Researcher: The target is a bacterial antibiotic biosynthesis monooxygenase: MTDNVYWVLVANVNEGKQEALRKLASKFVAQTQSELRALAYEWSFSDDASRLHIYERYTDSEAALAHLAKVGPVLGELLALVTPVRLDCYGRVSDAFRDATKDLPMVYYTQFDGFTR

The starting nanobody, numbered sequentially along its chain, is: EVQLQASGGGFVQPGGSLRLSCAASGSISKFFAVGWFRQAPGKEREFVSAISVVGGDDSYYADSVKGRFTISRDNSKNTVYLQMNSLRAEDTATYYCAPLFGLLFGFREDYWGQGTQVTVSS

A model of the two together, with the target as the first chain:
Amino acid sequence: MTDNVYWVLVANVNEGKQEALRKLASKFVAQTQSELRALAYEWSFSDDASRLHIYERYTDSEAALAHLAKVGPVLGELLALVTPVRLDCYGRVSDAFRDATKDLPMVYYTQFDGFTR
Amino acid sequence: EVQLQASGGGFVQPGGSLRLSCAASGSISKFFAVGWFRQAPGKEREFVSAISVVGGDDSYYADSVKGRFTISRDNSKNTVYLQMNSLRAEDTATYYCAPLFGLLFGFREDYWGQGTQVTVSS
Repeated sequence: MTDNVYWVLVANVNEGKQEALRKLASKFVAQTQSELRALAYEWSFSDDASRLHIYERYTDSEAALAHLAKVGPVLGELLALVTPVRLDCYGRVSDAFRDATKDLPMVYYTQFDGFTR
Repeated sequence: EVQLQASGGGFVQPGGSLRLSCAASGSISKFFAVGWFRQAPGKEREFVSAISVVGGDDSYYADSVKGRFTISRDNSKNTVYLQMNSLRAEDTATYYCAPLFGLLFGFREDYWGQGTQVTVSS
């Protein structure tokens, strides 16, 4: 098991916003690439592009919190393009992470079996 | 339950300045980022600027205000500020501040709060 913290943000893409969302995603990805502790940052559409999944993986809870702090100011543009559905979070999150994220609609999952290569 | 309250609006001539305040009723750091939005009559609400309220004070500006507006924060006062310089008639709007993560996931409560009116006219 690792100290990695990872989540999937699930959102519906507002009607007609797929191309604007592709352009905005490039800004988020470019910004996040400078975070050396961000291990994965993947924006994916469902087959009909009506649903967005953002998979994000960070080395630990501190890295995850740092990302949330850094991404916050750019979220304003995202709000016009998507309607969020849920945020499923995985890993051995710290108490500080749970406290900081308690007002987000984050559902926490603790691994009970499995491996990562 | 922490709330955000916008204030500091008023009447100003073109080219003038105003400073808006967004005060939290508790620790503002719980929000991660606070944003300013504005809405003129008959128009959709638009993003103006946002600042991180944790860690560093990274900020972001809509193109229409870049270079004229400056966002800042004072966490000891649980307040975010928007300094608006070189104001133009098109800046006339009701200005709102809101927690960006709360807006994104707005499941239980409306985070918009009341706004503050800015009117730029000669």

Modeller: All structures and binding effects discussed here are computed, and none is measured.

Researcher: The first step changes the binder with Phe32→Met, Ser52→Phe, Leu100→Asn and Phe101→Val. What happens?

Modeller: A large predicted loss, with no reliable binding pose. Originally, Phe32 in CDR1 packs against target Leu65, Leu68 and Ala100, while Ser52 in CDR2 hydrogen-bonds to target Ala69's backbone. In CDR3, Leu100 and Phe101 cover the helix around target Leu75. With all these altered together, none can be blamed alone.

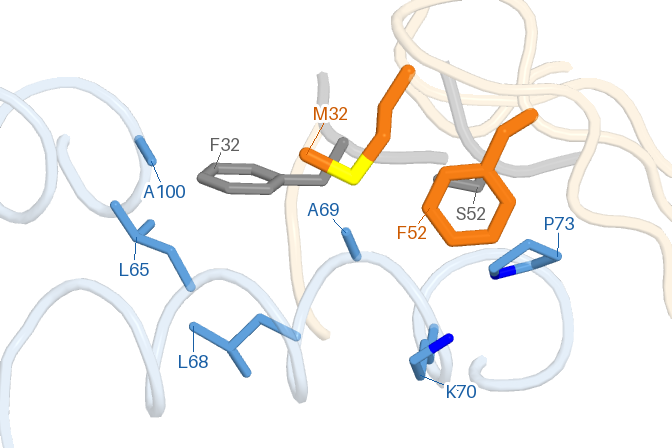
Ser52→Phe and Phe32→Met near target Leu65, Ala69 and Pro73, with old side chains gray, new ones orange and target residues blue. Throughout, dashed lines are the polar contacts of just the one model drawn; some don't hold up in repeat predictions, and the text doesn't count them.

Researcher: What about Ile51→Pro, Ser59→Gly, Leu100→Phe and Phe101→His?

Modeller: Predicted affinity falls sharply, and the placement is uncertain. Ile51 and Ser59 only graze target Pro73, but proline and glycine could disturb the CDR2 backbone. Histidine also brings polarity to where Phe101 meets target Leu68, Leu75 and Leu104.

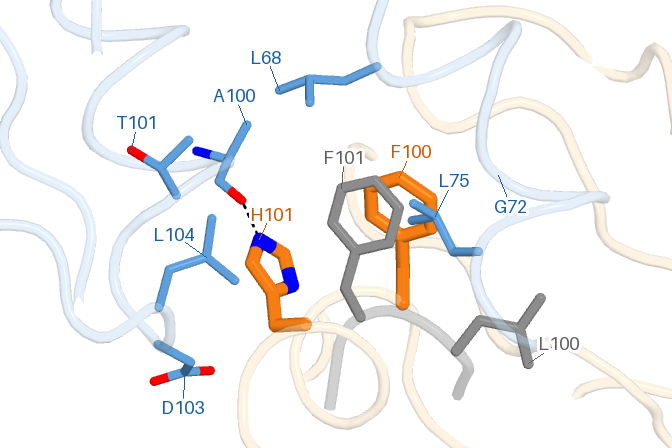
Phe101→His and Leu100→Phe beside target Leu68, Leu75 and Leu104.

Researcher: And Phe101→Ser with Leu103→Gly?

Modeller: The predicted effect is strongly negative, leaving no trustworthy pose. Both changes strip hydrophobic bulk from CDR3, which probably uncovers the target leucines under Phe101, and target Leu79 under Leu103.

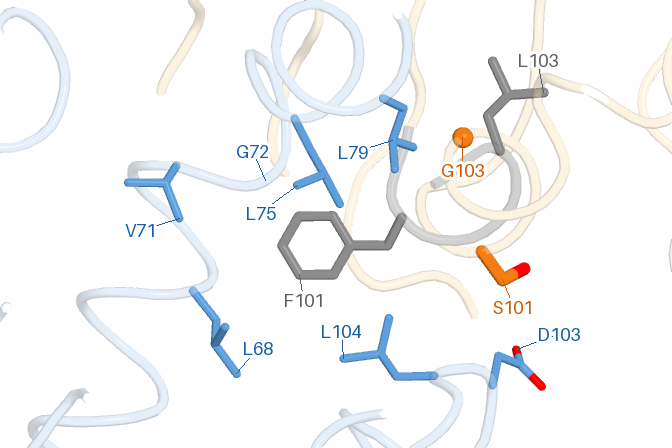
Phe101→Ser and Leu103→Gly with target Leu68, Leu75 and Leu79.

Researcher: How do Ser52→Arg and Phe107→Trp fare?

Modeller: Predicted affinity is much lower, without a settled pose. Ser52 sits close against target Ala69 and Pro73, and Phe107 in CDR3 rests on target Pro105. Either larger replacement might crowd its site.

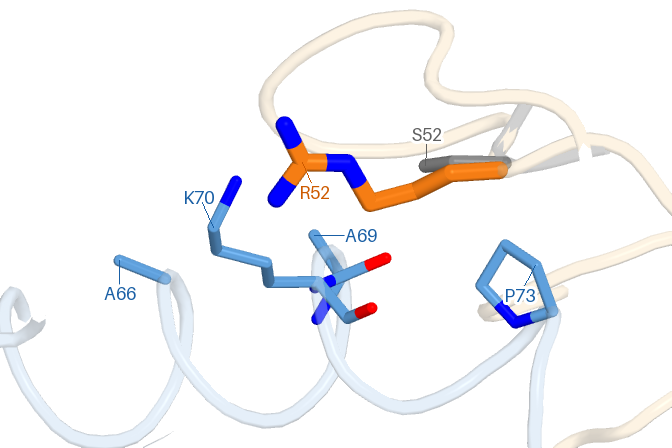
Ser52→Arg, overlaid on the starting pose, near target Ala69, Lys70 and Pro73.

Researcher: Next come Phe32→Asp, Ser52→Trp, Leu100→Phe and Phe107→Tyr.

Modeller: That set is computed to be highly unfavorable, and no dependable complex emerges. Aspartate may bury a charge against the target leucines that Phe32 covers, and tryptophan may not fit Ser52's space. The starting design remains the running best.

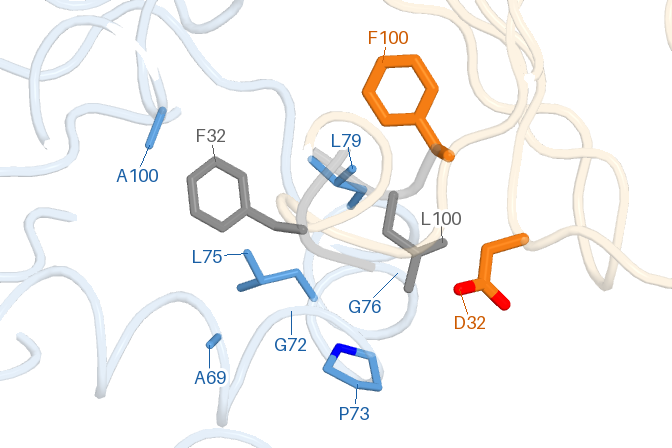
Leu100→Phe and Phe32→Asp with target Ala69, Pro73, Leu75 and Ala100.

Researcher: What do Lys30→Arg and Leu100→Met do?

Modeller: They give a predicted gain and are carried forward. In CDR1, Arg30 still lies near the like-charged target Lys102 but adds a salt bridge to target Asp103. Met100 packs on target Gly72 and Leu75, whereas leucine touched Pro73, Leu75 and Gly76. Binder Phe101 also reaches target Val71. Either the charge pairing or methionine's flexible fit could be responsible.

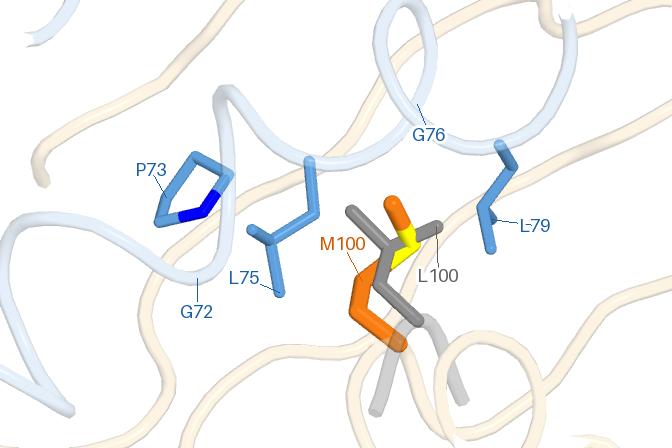
Leu100→Met beside target Gly72, Pro73, Leu75 and Gly76.

Researcher: From there, Phe32→Trp, Leu103→Arg, Phe105→Val and Phe107→Leu?

Modeller: A large predicted loss, with no convincing pose. Binder Phe105 spans target Leu9, Leu87, Leu104 and Pro105, a nonpolar surface that valine is probably too short to cover. Arginine also brings charge near target Leu79, and tryptophan may crowd position 32.

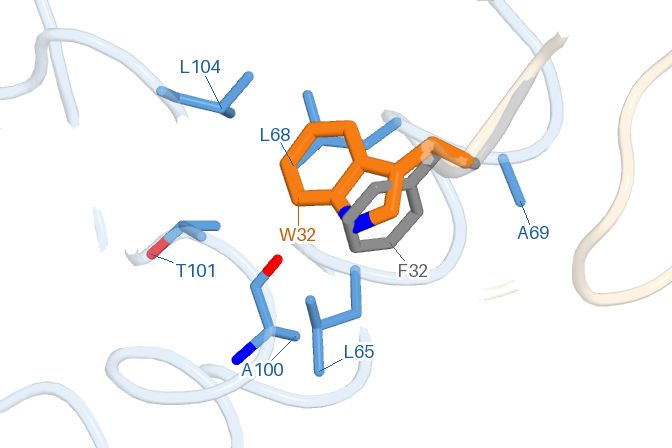
Phe32→Trp, overlaid on the running best's pose, near target Leu65, Leu68 and Ala100.

Researcher: What follows from Phe101→Leu and Gly102→Ala?

Modeller: Predicted affinity falls. Leu101 holds target Leu68 and Leu75 but gives up the ring's packing on Val71, Gly72 and Leu104. Binder Ala102 only brushes target Leu104, and binder Ser52 loses its hydrogen bond. Leucine seems to fill the site less completely, though its effect isn't isolated.

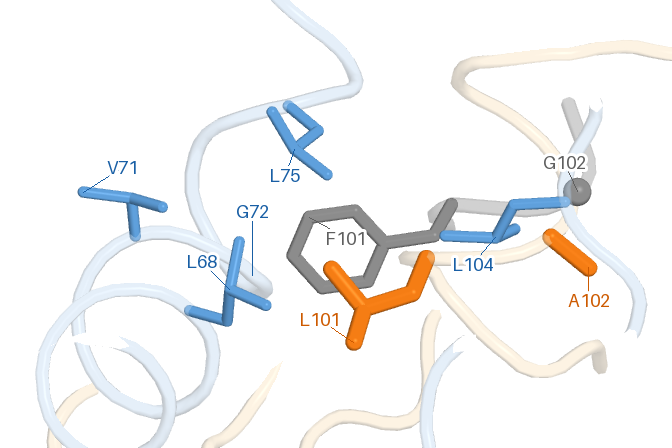
Phe101→Leu and Gly102→Ala with target Leu68, Val71, Leu75 and Leu104.

Researcher: And Phe32→Leu, Gly102→Ala and Glu109→Tyr?

Modeller: Predicted affinity rises, making this the running best. Leu32 retains the packing on target Leu65, Leu68 and Ala100. Ala102 has no lasting contact, while Tyr109 in CDR3 removes a negative charge and skims target Asp103. Binder Leu104 and Phe105 gain contacts along the target's 103–105 loop, but framework Phe37 and Phe47 lose theirs. These trades don't clearly explain the result.

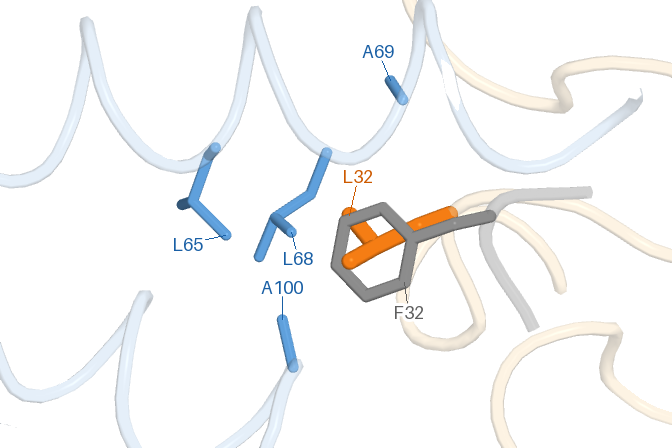
Phe32→Leu against target Leu65, Leu68, Ala69 and Ala100.

Researcher: Now take Ser52→Asn, Val53→Thr, Leu103→Ala and Phe107→Glu.

Modeller: The predicted effect is strongly positive, and all are kept. Asn52 trades serine's hydrogen bond for packing on target Ala69 and Pro73. Positions 53 and 107 have no persistent contact just before or after, and Ala103 lets go of target Leu79. Elsewhere, binder Asp58 forms a salt bridge with target Lys70, while binder Leu104 and Phe105 reach target Gly76 and Leu75, respectively. The loops may seat better, but no single change earns the credit.

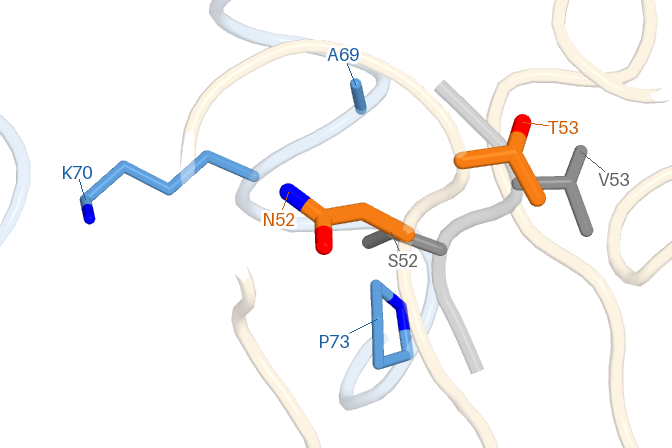
Ser52→Asn and Val53→Thr near target Ala69, Lys70 and Pro73.

Researcher: How about Leu32→Ala with Met100→His?

Modeller: Predicted affinity drops steeply, and the pose becomes unreliable. Alanine probably leaves a gap where Leu32 meets target Leu65 and Leu68. Met100 by now only grazes target Gly72 and Pro73, though a rigid, polar ring might fit poorly there.

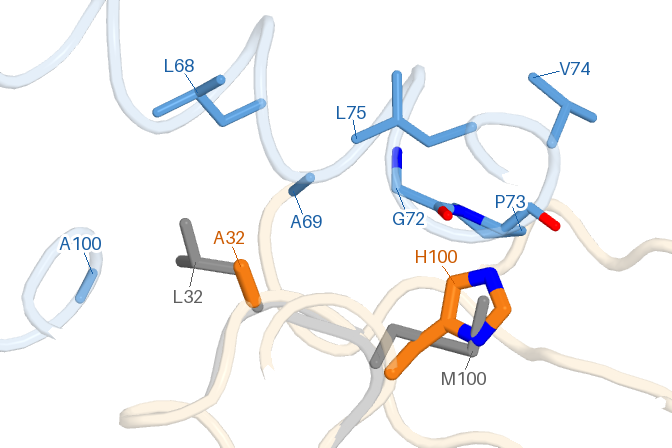
Leu32→Ala and Met100→His, overlaid on the running best's pose, near target Leu68, Gly72 and Pro73.

Researcher: What of Leu32→Val and Val54→Pro?

Modeller: The pair is computed to be very unfavorable. The shorter Val32 keeps target Leu68, Ala69 and Ala100 but misses Leu65. Pro54 loses valine's light touch on target Ala69 and may reshape CDR2. Binder Asn52 also slips off target Pro73, and binder Phe101 off target Gly72.

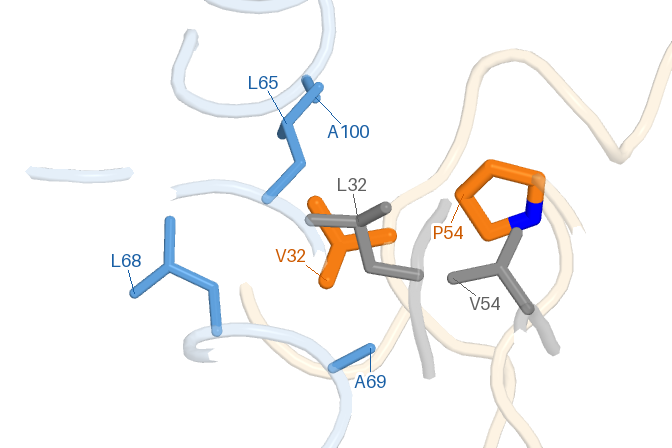
Leu32→Val and Val54→Pro with target Leu65, Leu68 and Ala69.

Researcher: And Asn52→Ser with Phe101→Ser?

Modeller: Predicted affinity is far lower, with no credible placement. Serine at 52 is compatible with earlier poses, so suspicion falls on removing Phe101's ring from among target Leu68, Leu75 and Leu104.

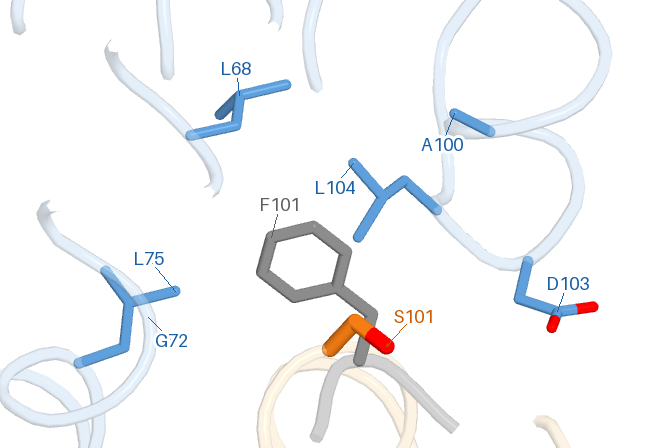
Phe101→Ser beside target Leu68, Gly72, Leu75 and Leu104.

Researcher: What happens with Arg30→Trp, Ala50→Phe, Val54→Ile and Leu104→Gly?

Modeller: A large predicted loss, and the pose is unresolved. Tryptophan cannot keep Arg30's salt bridge, now with target Asp99. Phenylalanine may clash where Ala50 in CDR2 meets target Pro73, and glycine removes the side chain lying on target Leu75, Gly76 and Leu79.

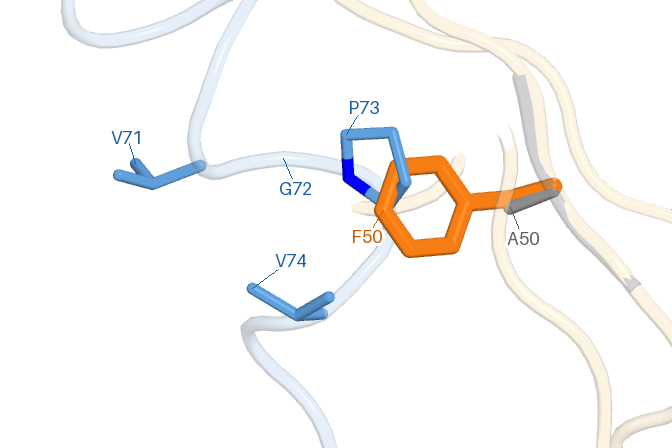
Ala50→Phe, overlaid on the running best's pose, near target Gly72, Pro73 and Val74.

Researcher: Consider Arg30→Leu, Leu32→Val and Ala102→Asn.

Modeller: The predicted effect is strongly negative. Leu30 only brushes target Asp99 and Ala100, forfeiting the salt bridge. Val32 again misses target Leu65, and binder Phe101 loses target Gly72. Asn102 packs against target Asp103, apparently without making up the difference.

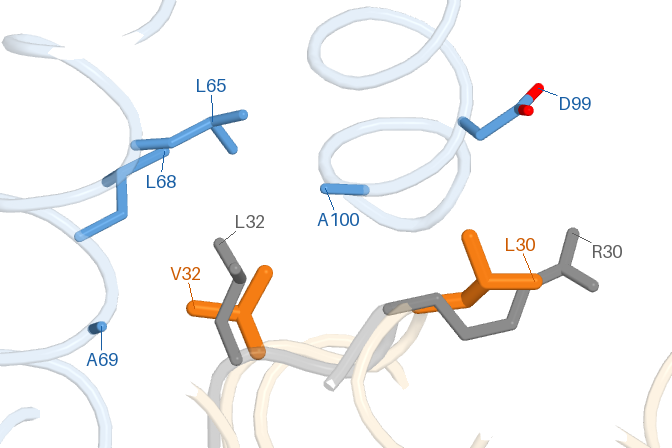
Leu32→Val and Arg30→Leu with target Leu65, Leu68 and Asp99.

Researcher: And Leu32→Ile with Phe101→Leu?

Modeller: Predicted affinity falls a long way. Ile32 misses target Leu65 despite matching leucine's size, suggesting that branching near the backbone matters. Leu101 makes only glancing contact with target Leu75, Ala100 and Leu104. Binder Arg30 switches from target Asp99 to Asp103, and the bridge to target Lys70 disappears.

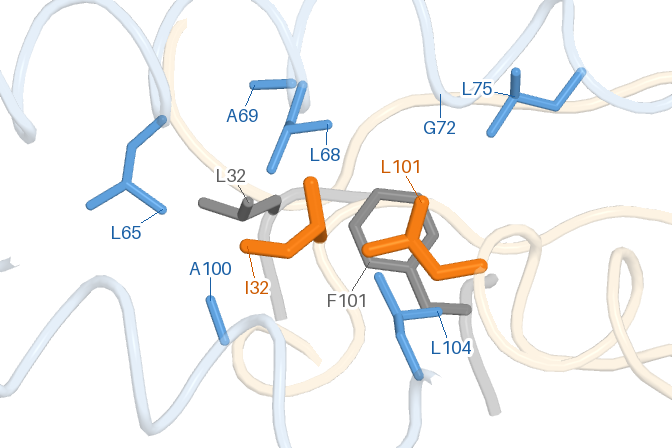
Phe101→Leu and Leu32→Ile with target Leu65, Leu68, Leu75 and Leu104.

Researcher: Which design is best overall?

Modeller: The one from step ten, with a confidently modelled interface and much higher predicted affinity than the start. It carries Lys30→Arg, Phe32→Leu, Ser52→Asn, Val53→Thr, Leu100→Met, Gly102→Ala, Leu103→Ala, Phe107→Glu and Glu109→Tyr.

Its sequence is: EVQLQASGGGFVQPGGSLRLSCAASGSISRFLAVGWFRQAPGKEREFVSAINTVGGDDSYYADSVKGRFTISRDNSKNTVYLQMNSLRAEDTATYYCAPMFAALFGERYDYWGQGTQVTVSS

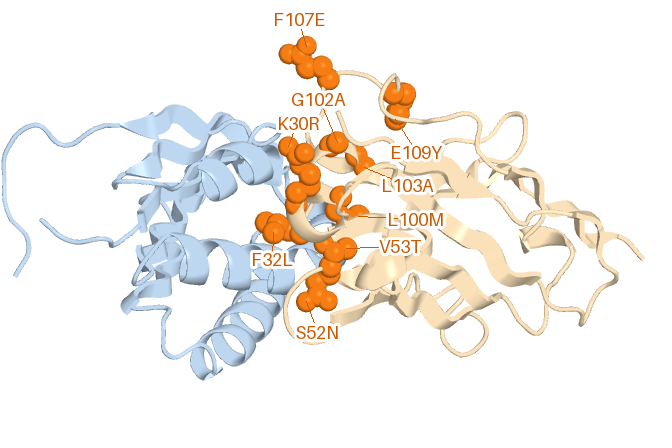
The final complex, with the target pale blue, the binder pale orange and side chains differing from the start as orange spheres.

Researcher: What does this target want from a binder?

Modeller: The predictions favor hydrophobic cover for its helical surface from Leu65 to Leu79 and the nearby Leu104 and Pro105. On the binder, that means Phe101 and Phe105, leucine at 104, and leucine at 32 reaching target Leu65. Compact residues, binder Ala33, Ala50 and Asn52, suit the close approach to target Pro73.

Polar partners complete the modelled interface: binder Arg30 with target Asp99, binder Asp58 with target Lys70, and hydrogen bonds from binder Tyr60 and Tyr111 to target Glu77 and Asp103, respectively. Binder positions 103 and 107 need not be large hydrophobes.

Because changes come in groups, the cautions are inferences. The predictions argue against replacing Phe101, shrinking binder Leu104 or Phe105, putting bulk at 50 or 52, adding proline to CDR2, and placing small, charged or beta-branched side chains at 32.